The target is a NADAR domain-containing protein from Agaricomycetes.

Target sequence: MTGRPGDPVVPAPPVLTDAQRTANSGVPPQAMPVPDRGPPVKFDHTGELSGFVNHSQHRVMYKNKMYPTAMHLLEAMKFTEHPKLQERIRKCTDVGDMYPLSASFQDHVRPDWGQVFLRTMEDVLYIKFKQHPSLRTLLLRTGLADIVYADANDAYWGHGPSGDGANELGKALIRVRDRLRAEGER

Starting minibinder sequence: SREERIAIIRRRIREVKKLIADARSKYDFAKATLPPDSPDAKKVESRLVSLYRKLDILYFALRALE

Folding the sequences together gives this model.
């Protein structure tokens, strides 16, 4: 059973205001008790939510080019001024080979990467979840819960060895969840 | 000082590169001997990915100082 592949997409207006999204939600958070968020939803590279990791085998179409994973697209975004390097990264299907290739291009990383990389990751993940309805459904089913990348070896992307890591992948997924809801996605 | 911070970051980069070499060897072995979607194969893949993300942050920190 396929989604709606032939549905013409009305050109998305420029991001309409947060007021439109807020009006559509209709929930005035200050006037009533906010329901508990419930327990955090934890995920890792295994199980039902394994598609939440950046290197999951979910292809991403961007500007008419197919990327093997969201991670390939994110790495390519380091090199927006170097389309040939982007192509080498895109065509390097094995992540074990893709990362050393990308690292060898370090001198060509865009100068503002540190400033934009978290926003860029959120945008890449948004594209991924828009293009894979089953992943979008799983993400929206997390409700209002915090989303936690349960990786004891990764204190930046995940919760780290003591559980107090930055959880930047989980935070990005929460922001993607919020964007999808603001746009009326179910 | 700035020079001392640069030296610390470069040492950390070398240390992470050694961890990557070890993780890469385990990744290559897992690809040759395990089903690609097995838990052990995915674990070594995720470890390798994590180490490259650490390296990326170190390179960003180094560029900010140079």
């Amino acid at each position: 059973m396929t989604g709606r592949p032939g549905d013409p997409v009305v050109p998305a207006p420029p991001v309409l205001t947060d007021a439109q999204r807020t009006a559509n939600s209709g929930v005035p958070p200050q006037a009533m008790p906010v329901p508990d968020r419930g327990p955090p939803v934890k995920f890792d590279h295994t199980g039902e939510l394994s598609g939440f990791v950046n290197h999951s085998q979910h292809r991403v179409m961007y500007k008419n080019k197919m990327y093997p994973t969201a991670m390939h697209l994110l790495e390519a975004m380091k090199f927006t001024e170097h389309p040939k390097l982007q192509e080498r990264i895109r065509k390097c299907t094995d992540v074990g080979d893709m990362y050393p290739l990308s690292a060898s291009f370090q001198d060509h990383v865009r100068p503002d990467w540190g400033q934009v990389f978290l926003r860029t990751m959120e945008d890449v993940l948004y594209i991924k979840f828009k293009q894979h309805p089953s992943l979008r459904t799983l993400l929206l089913r997390t409700g209002l819960a915090d989303i936690v990348y349960a990786d004891a070896n990764d204190a930046y992307w995940g919760h780290g060895p003591s559980g107090d890591g930055a959880n930047e992948l989980g935070k990005a997924l929460i922001r993607v969840r919020d964007r999808l809801r603001a746009e009326g996605e179910r | 000082s700035r020079e001392e911070r640069i030296a610390i970051i470069r040492r950390r980069i070398r240390e992470v590169k050694k961890l990557i070499a070890d993780a890469r060897s385990k990744y290559d072995f897992a690809k040759a001997t395990l089903p690609p979607d097995s838990p052990d194969a995915k674990k070594v893949e995720s470890r390798l990915v994590s180490l490259y993300r650490k390296l990326d942050i170190l390179y960003f920190a180094l560029r900010a100082l140079e």

All structures here are predicted, and every effect comes from comparing computed interfaces rather than from measurement.

The first candidate carries Tyr52→His and Phe60→Gly in the binder's second helix, where Tyr52 rests against the target's Tyr99 and Pro100, and Phe60 against its Gly114. The modelled interaction gets much weaker, and the start remains the running best. The binder can no longer be placed reliably, perhaps because both mutations remove nonpolar surface and glycine also destabilizes helices.

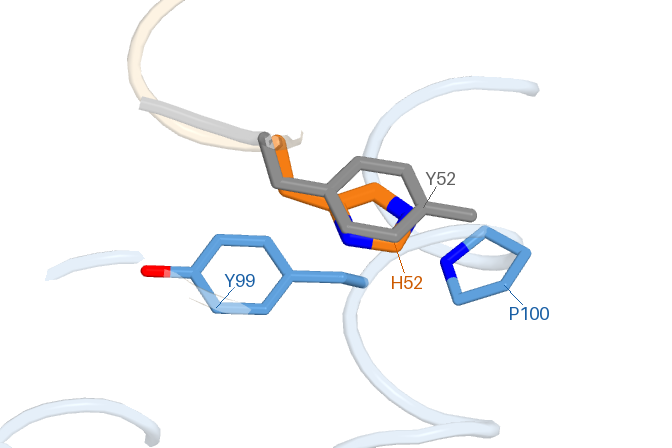
Tyr52→His near the target's Tyr99 and Pro100, with the old side chain gray, the new one orange and target residues blue. These views use one predicted model apiece and draw its polar contacts as dashes; some don't hold up in repeat predictions, and the text doesn't count them.

Arg53→Ile and Asp56→Ser alter the middle of that helix. Arg53 lies against the target's Trp157, while Asp56 forms a salt bridge with target Lys78, close to the like-charged Glu75. The calculation disfavors the pair. Isoleucine still meets Trp157 and serine hydrogen-bonds to Lys78, so the cost may lie in the lost charge pairing or the shorter reach at position 53.

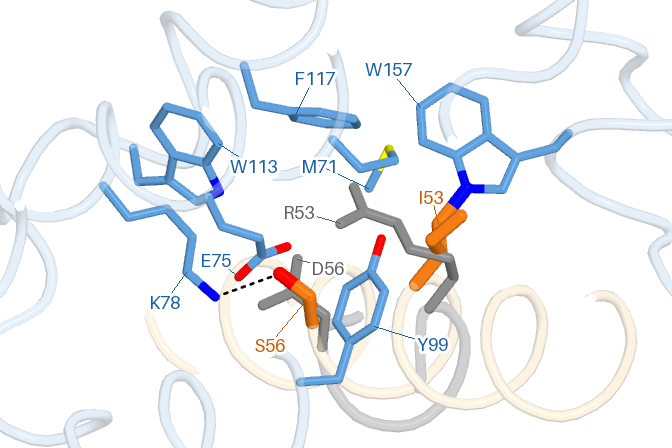
Arg53→Ile and Asp56→Ser among target residues including Glu75, Lys78 and Trp157.

Lys43→Glu reverses a charge that grazes the target's His45, and Asp56→Gly removes the side chain paired with its Lys78. The predicted effect is strongly negative. No dependable binding mode emerges; a missing salt bridge and a more flexible helix are plausible causes, though the glutamate may contribute.

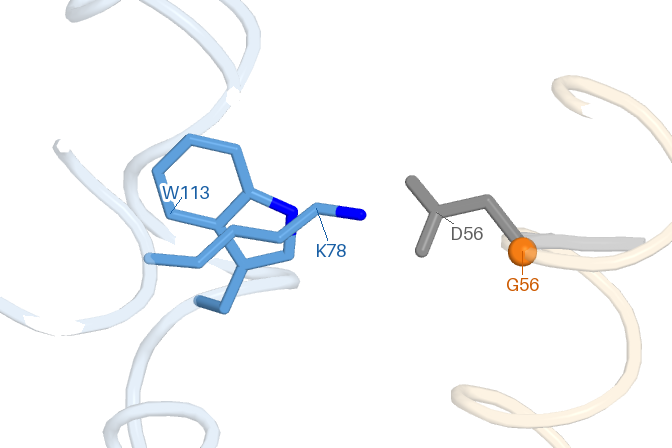
Asp56→Gly beside the target's Lys78 and Trp113.

The next candidate combines Lys31→Arg in the first helix with Arg63→Lys in the second. Lys31 forms a salt bridge with the target's Asp94, and Arg63 leans on its Val109. The modelled interaction gets stronger, making this the running best. Arg31 bridges both Asp94 and Asp97 of the target, whereas Lys63 has no lasting partner. Arginine's broad guanidinium group probably suits the two neighboring carboxylates, although neither mutation is tested alone.

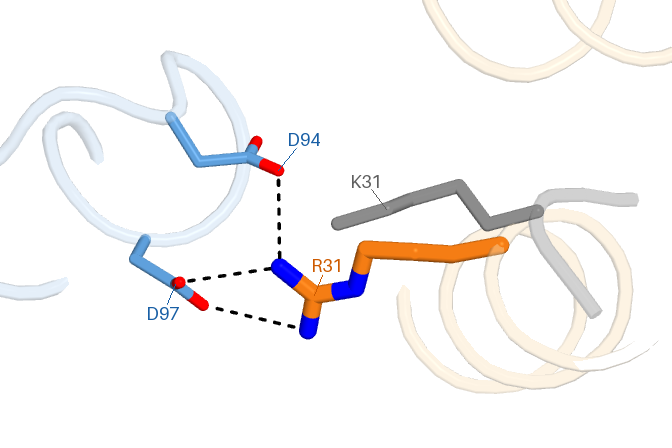
Lys31→Arg with the target's Asp94 and Asp97.

Ser46→Asn replaces a residue that touches the target's His45 and hydrogen-bonds to its His55, while Asp56→Asn neutralizes the partner of target Lys78. By the model, this candidate is far less likely to bind. Its placement is uncertain. Asparagine has nearly the shape of aspartate, which suggests that charge matters at position 56, but crowding at 46 is also possible.

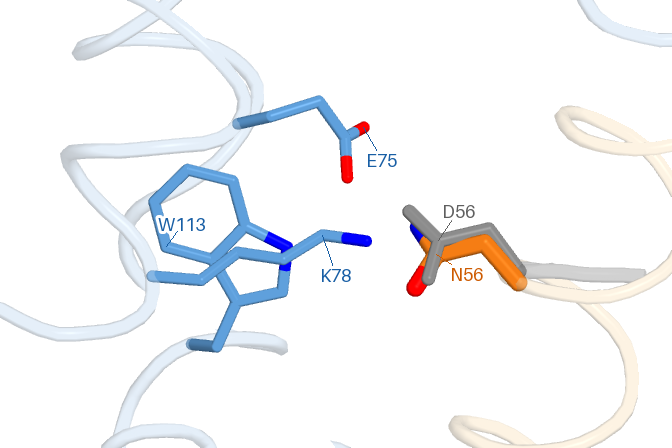
Asp56→Asn near the target's Glu75, Lys78 and Trp113.

Arg31→Tyr and Arg53→Lys exchange two arginines, the first bridging the target's Asp94 and Asp97, the second lying on its Trp157. Together they are expected to hurt considerably. Tyr31 only brushes Asp94, while Lys53 keeps the tryptophan contact. The lost salt bridges offer one explanation, and lysine may also be a poor substitute for a flat guanidinium beside an aromatic ring.

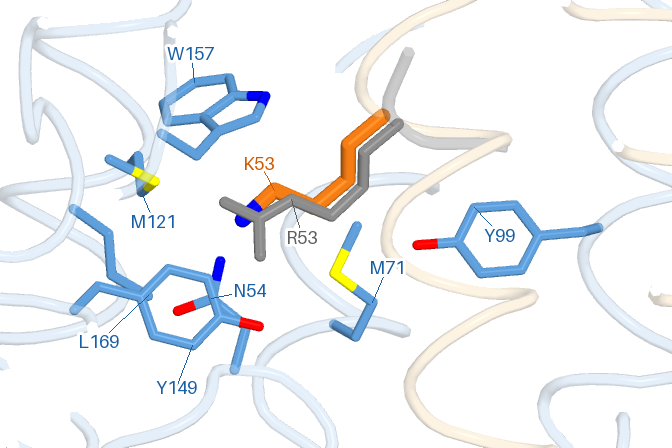
Arg53→Lys among target residues including Met71, Tyr99 and Trp157.

Tyr27→Arg and Tyr52→Leu come next. Tyr27 hydrogen-bonds to the target's Asp94 and covers its Gly96, and Tyr52 sits against its Tyr99 and Pro100. The calculation heavily disfavors this candidate and finds no convincing arrangement of the complex. Flat rings may fit this glycine- and proline-bearing surface better than flexible or branched chains do.

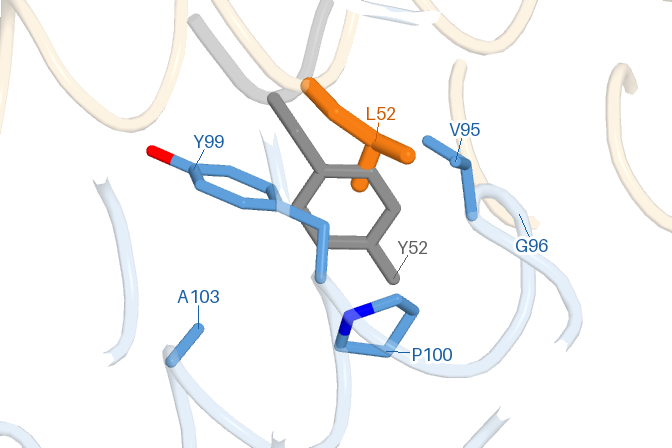
Tyr52→Leu with the target's Val95, Gly96, Tyr99, Pro100 and Ala103.

Arg53→Lys, at the contact with target Trp157, is now paired with Phe60→Leu, whose original ring touches the target's Trp113 and Phe117 in the running best. Predicted binding becomes much weaker, leaving no trustworthy contacts to inspect. Both candidates with Lys53 fare badly, which casts suspicion on that lysine without isolating it.

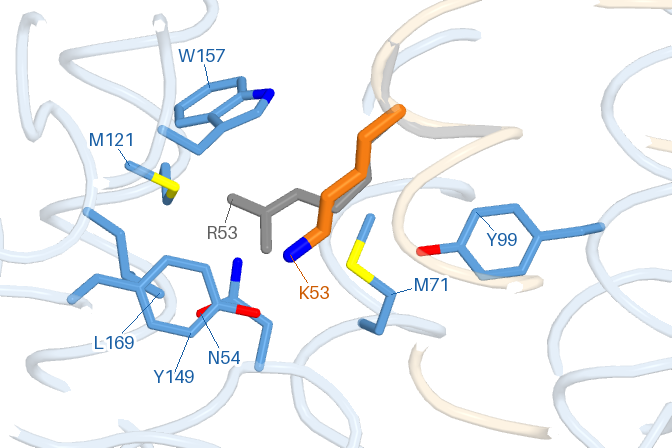
Arg53→Lys with nearby target residues, including Asn54, Tyr149 and Trp157.

Arg24→Gln and Ile57→Leu change one residue in each helix. Arg24 rests on the target's Pro100, and Ile57 lies among its Phe117, Tyr156 and Trp157. The predicted effect is positive, and both mutations are carried forward. Gln24 hydrogen-bonds to the backbone of target Gly96, while Leu57 stays against Tyr156 and Trp157. The gain could reflect that hydrogen bond, leucine's greater preference for helices, or both.

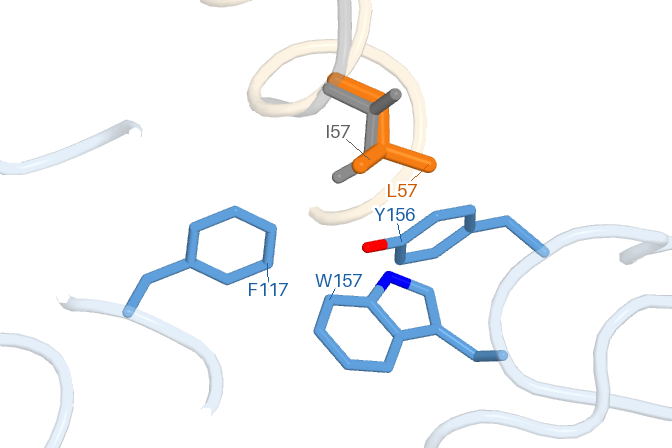
Ile57→Leu beside the target's Phe117, Tyr156 and Trp157.

Leu57→Glu puts a charge against the target's Tyr156 and Trp157, and Tyr59→Phe takes the hydroxyl off a ring touching its Gln106. The modelled interaction weakens. Phe59 retains its contact, but Glu57 keeps only Tyr156, suggesting that a carboxylate is ill suited to this aromatic patch.

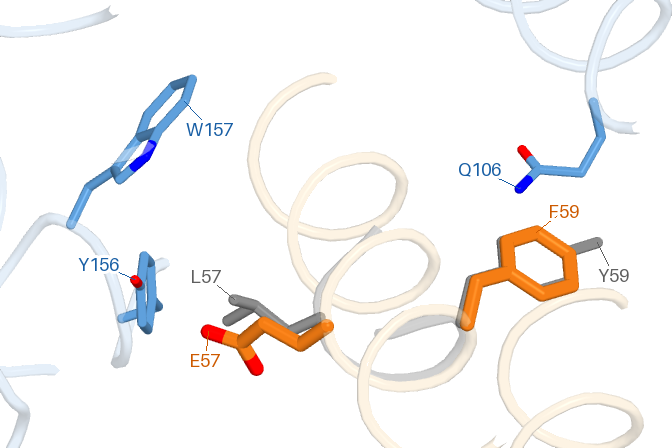
Leu57→Glu and Tyr59→Phe with the target's Gln106, Tyr156 and Trp157.

Val49→Ile enlarges a residue lying against the target's His55 and Tyr99, while Tyr59→Arg replaces the ring beside its Gln106. The prediction is essentially unchanged, so the running best stands. Ile49 additionally reaches target Met71 and Val95, and Arg59 hydrogen-bonds to Gln106. Losses elsewhere may offset these gains, since the binder's Glu45 and Ser46 lose contacts with His55, and its Leu57 leaves target Trp157.

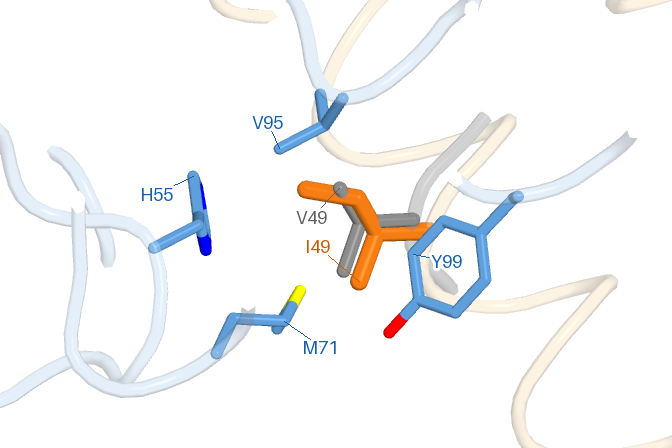
Val49→Ile among the target's His55, Met71, Val95 and Tyr99.

In the candidate with Ser46→Val and Tyr59→Trp, the serine being replaced contacts the target's His45 and His55, and the tyrosine its Gln106. The calculation shows no clear preference, and neither mutation is kept. Val46 touches His45 without the hydrogen bond to His55, and Trp59 still meets Gln106. That bond therefore seems dispensable, and position 59 fairly tolerant.

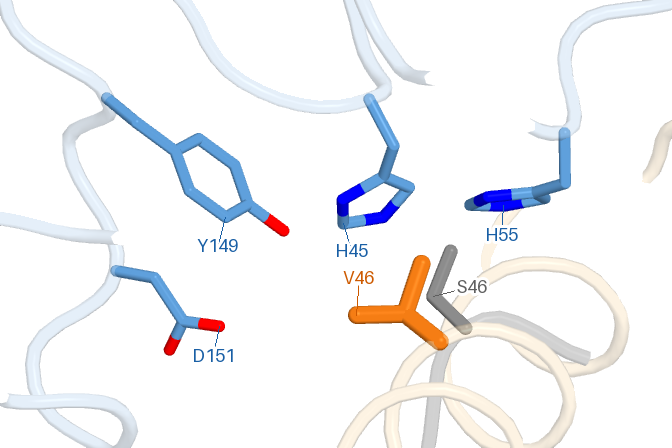
Ser46→Val near the target's His45, His55, Tyr149 and Asp151.

Arg31→Tyr and Leu57→Glu are then combined, altering the bridge to the target's Asp94 and Asp97 and the contact with its Tyr156 and Trp157. The model makes this candidate less likely to bind. Tyr31 hydrogen-bonds to Asp94, and Glu57 again lacks the Trp157 contact. A new hydrogen bond from binder Ser50 to target Asp154 apparently cannot make up for the lost salt bridges and nonpolar packing.

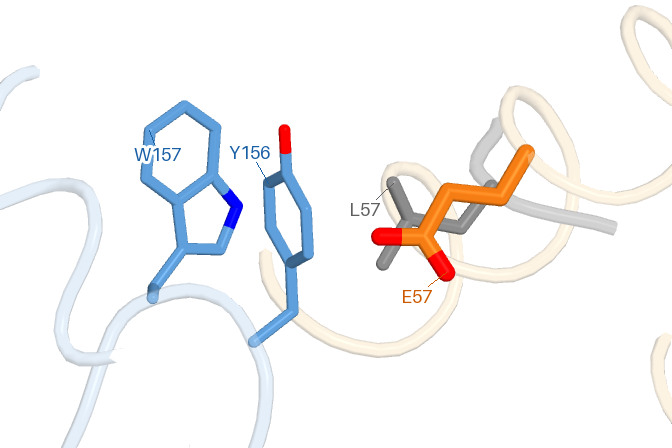
Leu57→Glu beside the target's Tyr156 and Trp157.

Ser46→Ala trims the residue next to the target's His45 and His55, and Phe60→Ile replaces the ring against its Trp113 and Phe117. The pair is expected to help and joins the running best. Ala46 keeps the His45 contact, while Ile60 meets both aromatic residues and target Gly114. The binder's Asp56 also gains a hydrogen bond to Trp113 and no longer sits close to target Glu75. A more compact side chain at 60 may let the helix settle better, and alanine may stabilize it.

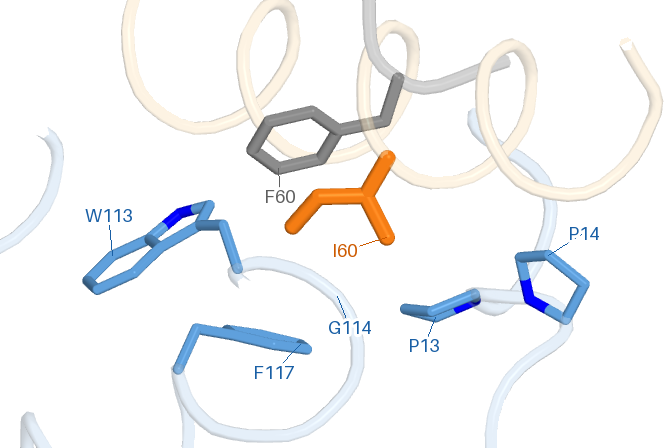
Phe60→Ile with target residues including Trp113, Gly114 and Phe117.

Near the binder's C-terminus, Ala61→Ser and Lys63→Glu change residues that only skim the target's Pro11 and Pro111, respectively. The predicted effect is sharply negative, with no well-defined complex. Such light contacts do not explain the result.

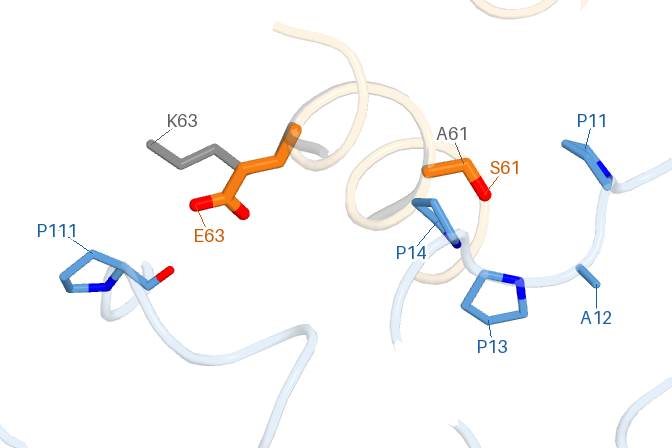
Ala61→Ser and Lys63→Glu near target residues including Pro11, Pro13 and Pro111.

Arg31→Met removes the charge facing the target's Asp94 and Asp97, and Lys42→Glu reverses one at the edge of its His45. Modelled binding stays about level, and the running best is retained. Met31 makes only glancing contact with Asp94, as Glu42 does with His45. The contacts do not show why losing the salt bridges costs so little here, but the result cautions against attributing earlier outcomes to those bridges alone.

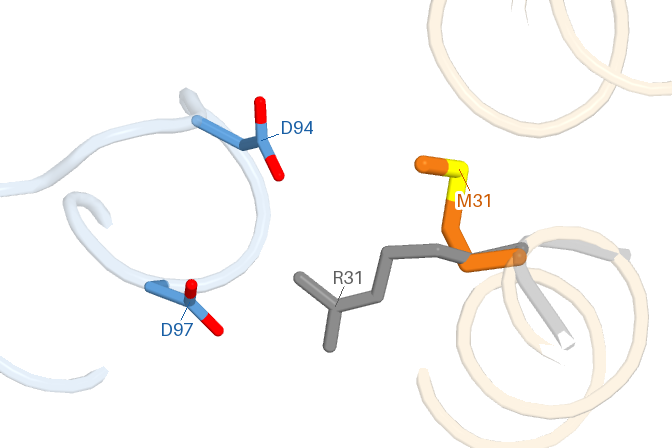
Arg31→Met with the target's Asp94 and Asp97.

Tyr27→Phe and Leu58→Thr affect a ring now resting on the target's Gly96 and a leucine touching its Val10. The predicted effect is neutral, and the pair is not adopted. Phe27 covers target Asp94 and Gly96, while Thr58 makes no persistent contact. The ring at 27 seems to suffice without its hydroxyl, and the Val10 contact at 58 appears secondary.

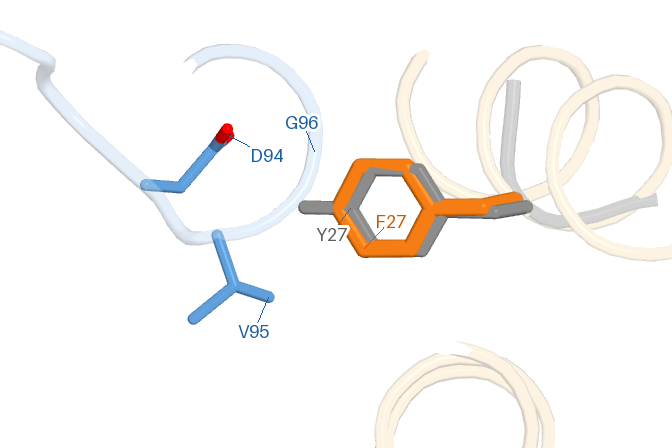
Tyr27→Phe beside the target's Asp94, Val95 and Gly96.

Val49→Asn and Tyr52→Lys place polar groups where valine touches the target's His55, Val95 and Tyr99, and tyrosine its Tyr99 and Pro100. The calculation strongly disfavors the combination. The binder has no reliable position, probably because a largely nonpolar patch has lost its matching surface.

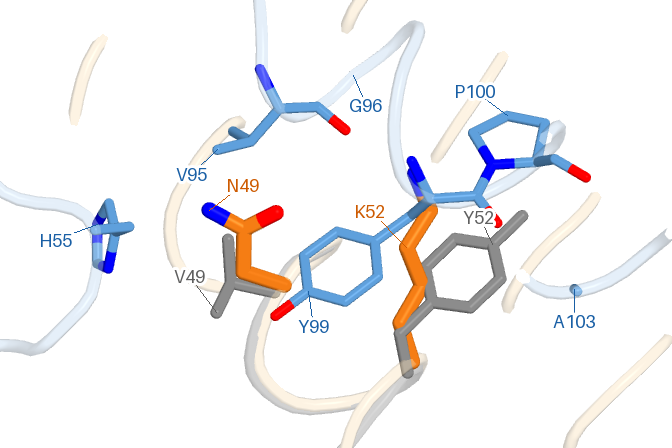
Val49→Asn and Tyr52→Lys among target residues including His55, Val95, Tyr99 and Pro100.

The best design overall carries Arg24→Gln, Lys31→Arg, Ser46→Ala, Ile57→Leu, Phe60→Ile and Arg63→Lys. Its interface is modelled with confidence, and its predicted interaction is far stronger than that of the start.

Final sequence: SREERIAIIRRRIREVKKLIADAQSKYDFARATLPPDSPDAKKVEARLVSLYRKLDLLYIALKALE

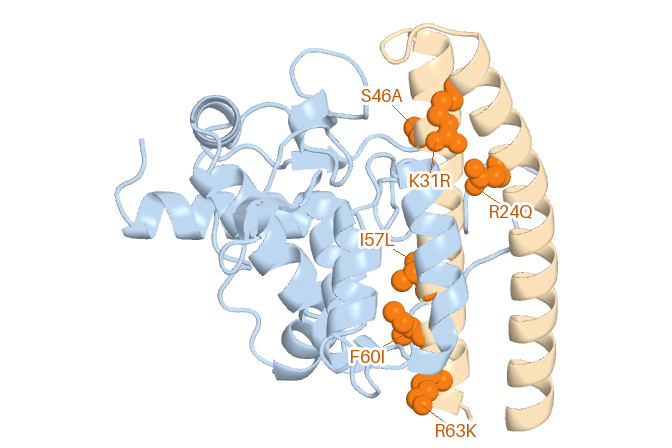
The final complex, with the target pale blue, the binder pale orange and side chains that differ from the start as orange spheres.

The predictions favor a binder whose second helix presents a mostly nonpolar face to the target's aromatic residues. This means valine or isoleucine at 49 against target His55, Val95 and Tyr99; tyrosine at 52 against Tyr99 and Pro100; leucine at 57 against Tyr156 and Trp157; and isoleucine at 60 against Trp113, Gly114 and Phe117. Within that face, they favor keeping the binder's Arg53 on target Trp157 and its Asp56 paired with target Lys78, with a small residue such as alanine at 46. On the first helix, the preferred design places Gln24 and an aromatic ring at 27 by target Gly96, and Arg31 by target Asp94 and Asp97, although methionine is tolerated at 31 in one pairing. Position 59 accepts several large side chains.

The calculations disfavor candidates that replace the binder's Tyr52, Arg53 or Asp56, put glutamate at 57 or tyrosine at 31, introduce glycine into the second helix, or combine Ser61 with Glu63. Because the mutations always come in pairs, each preference at a single position remains an inference.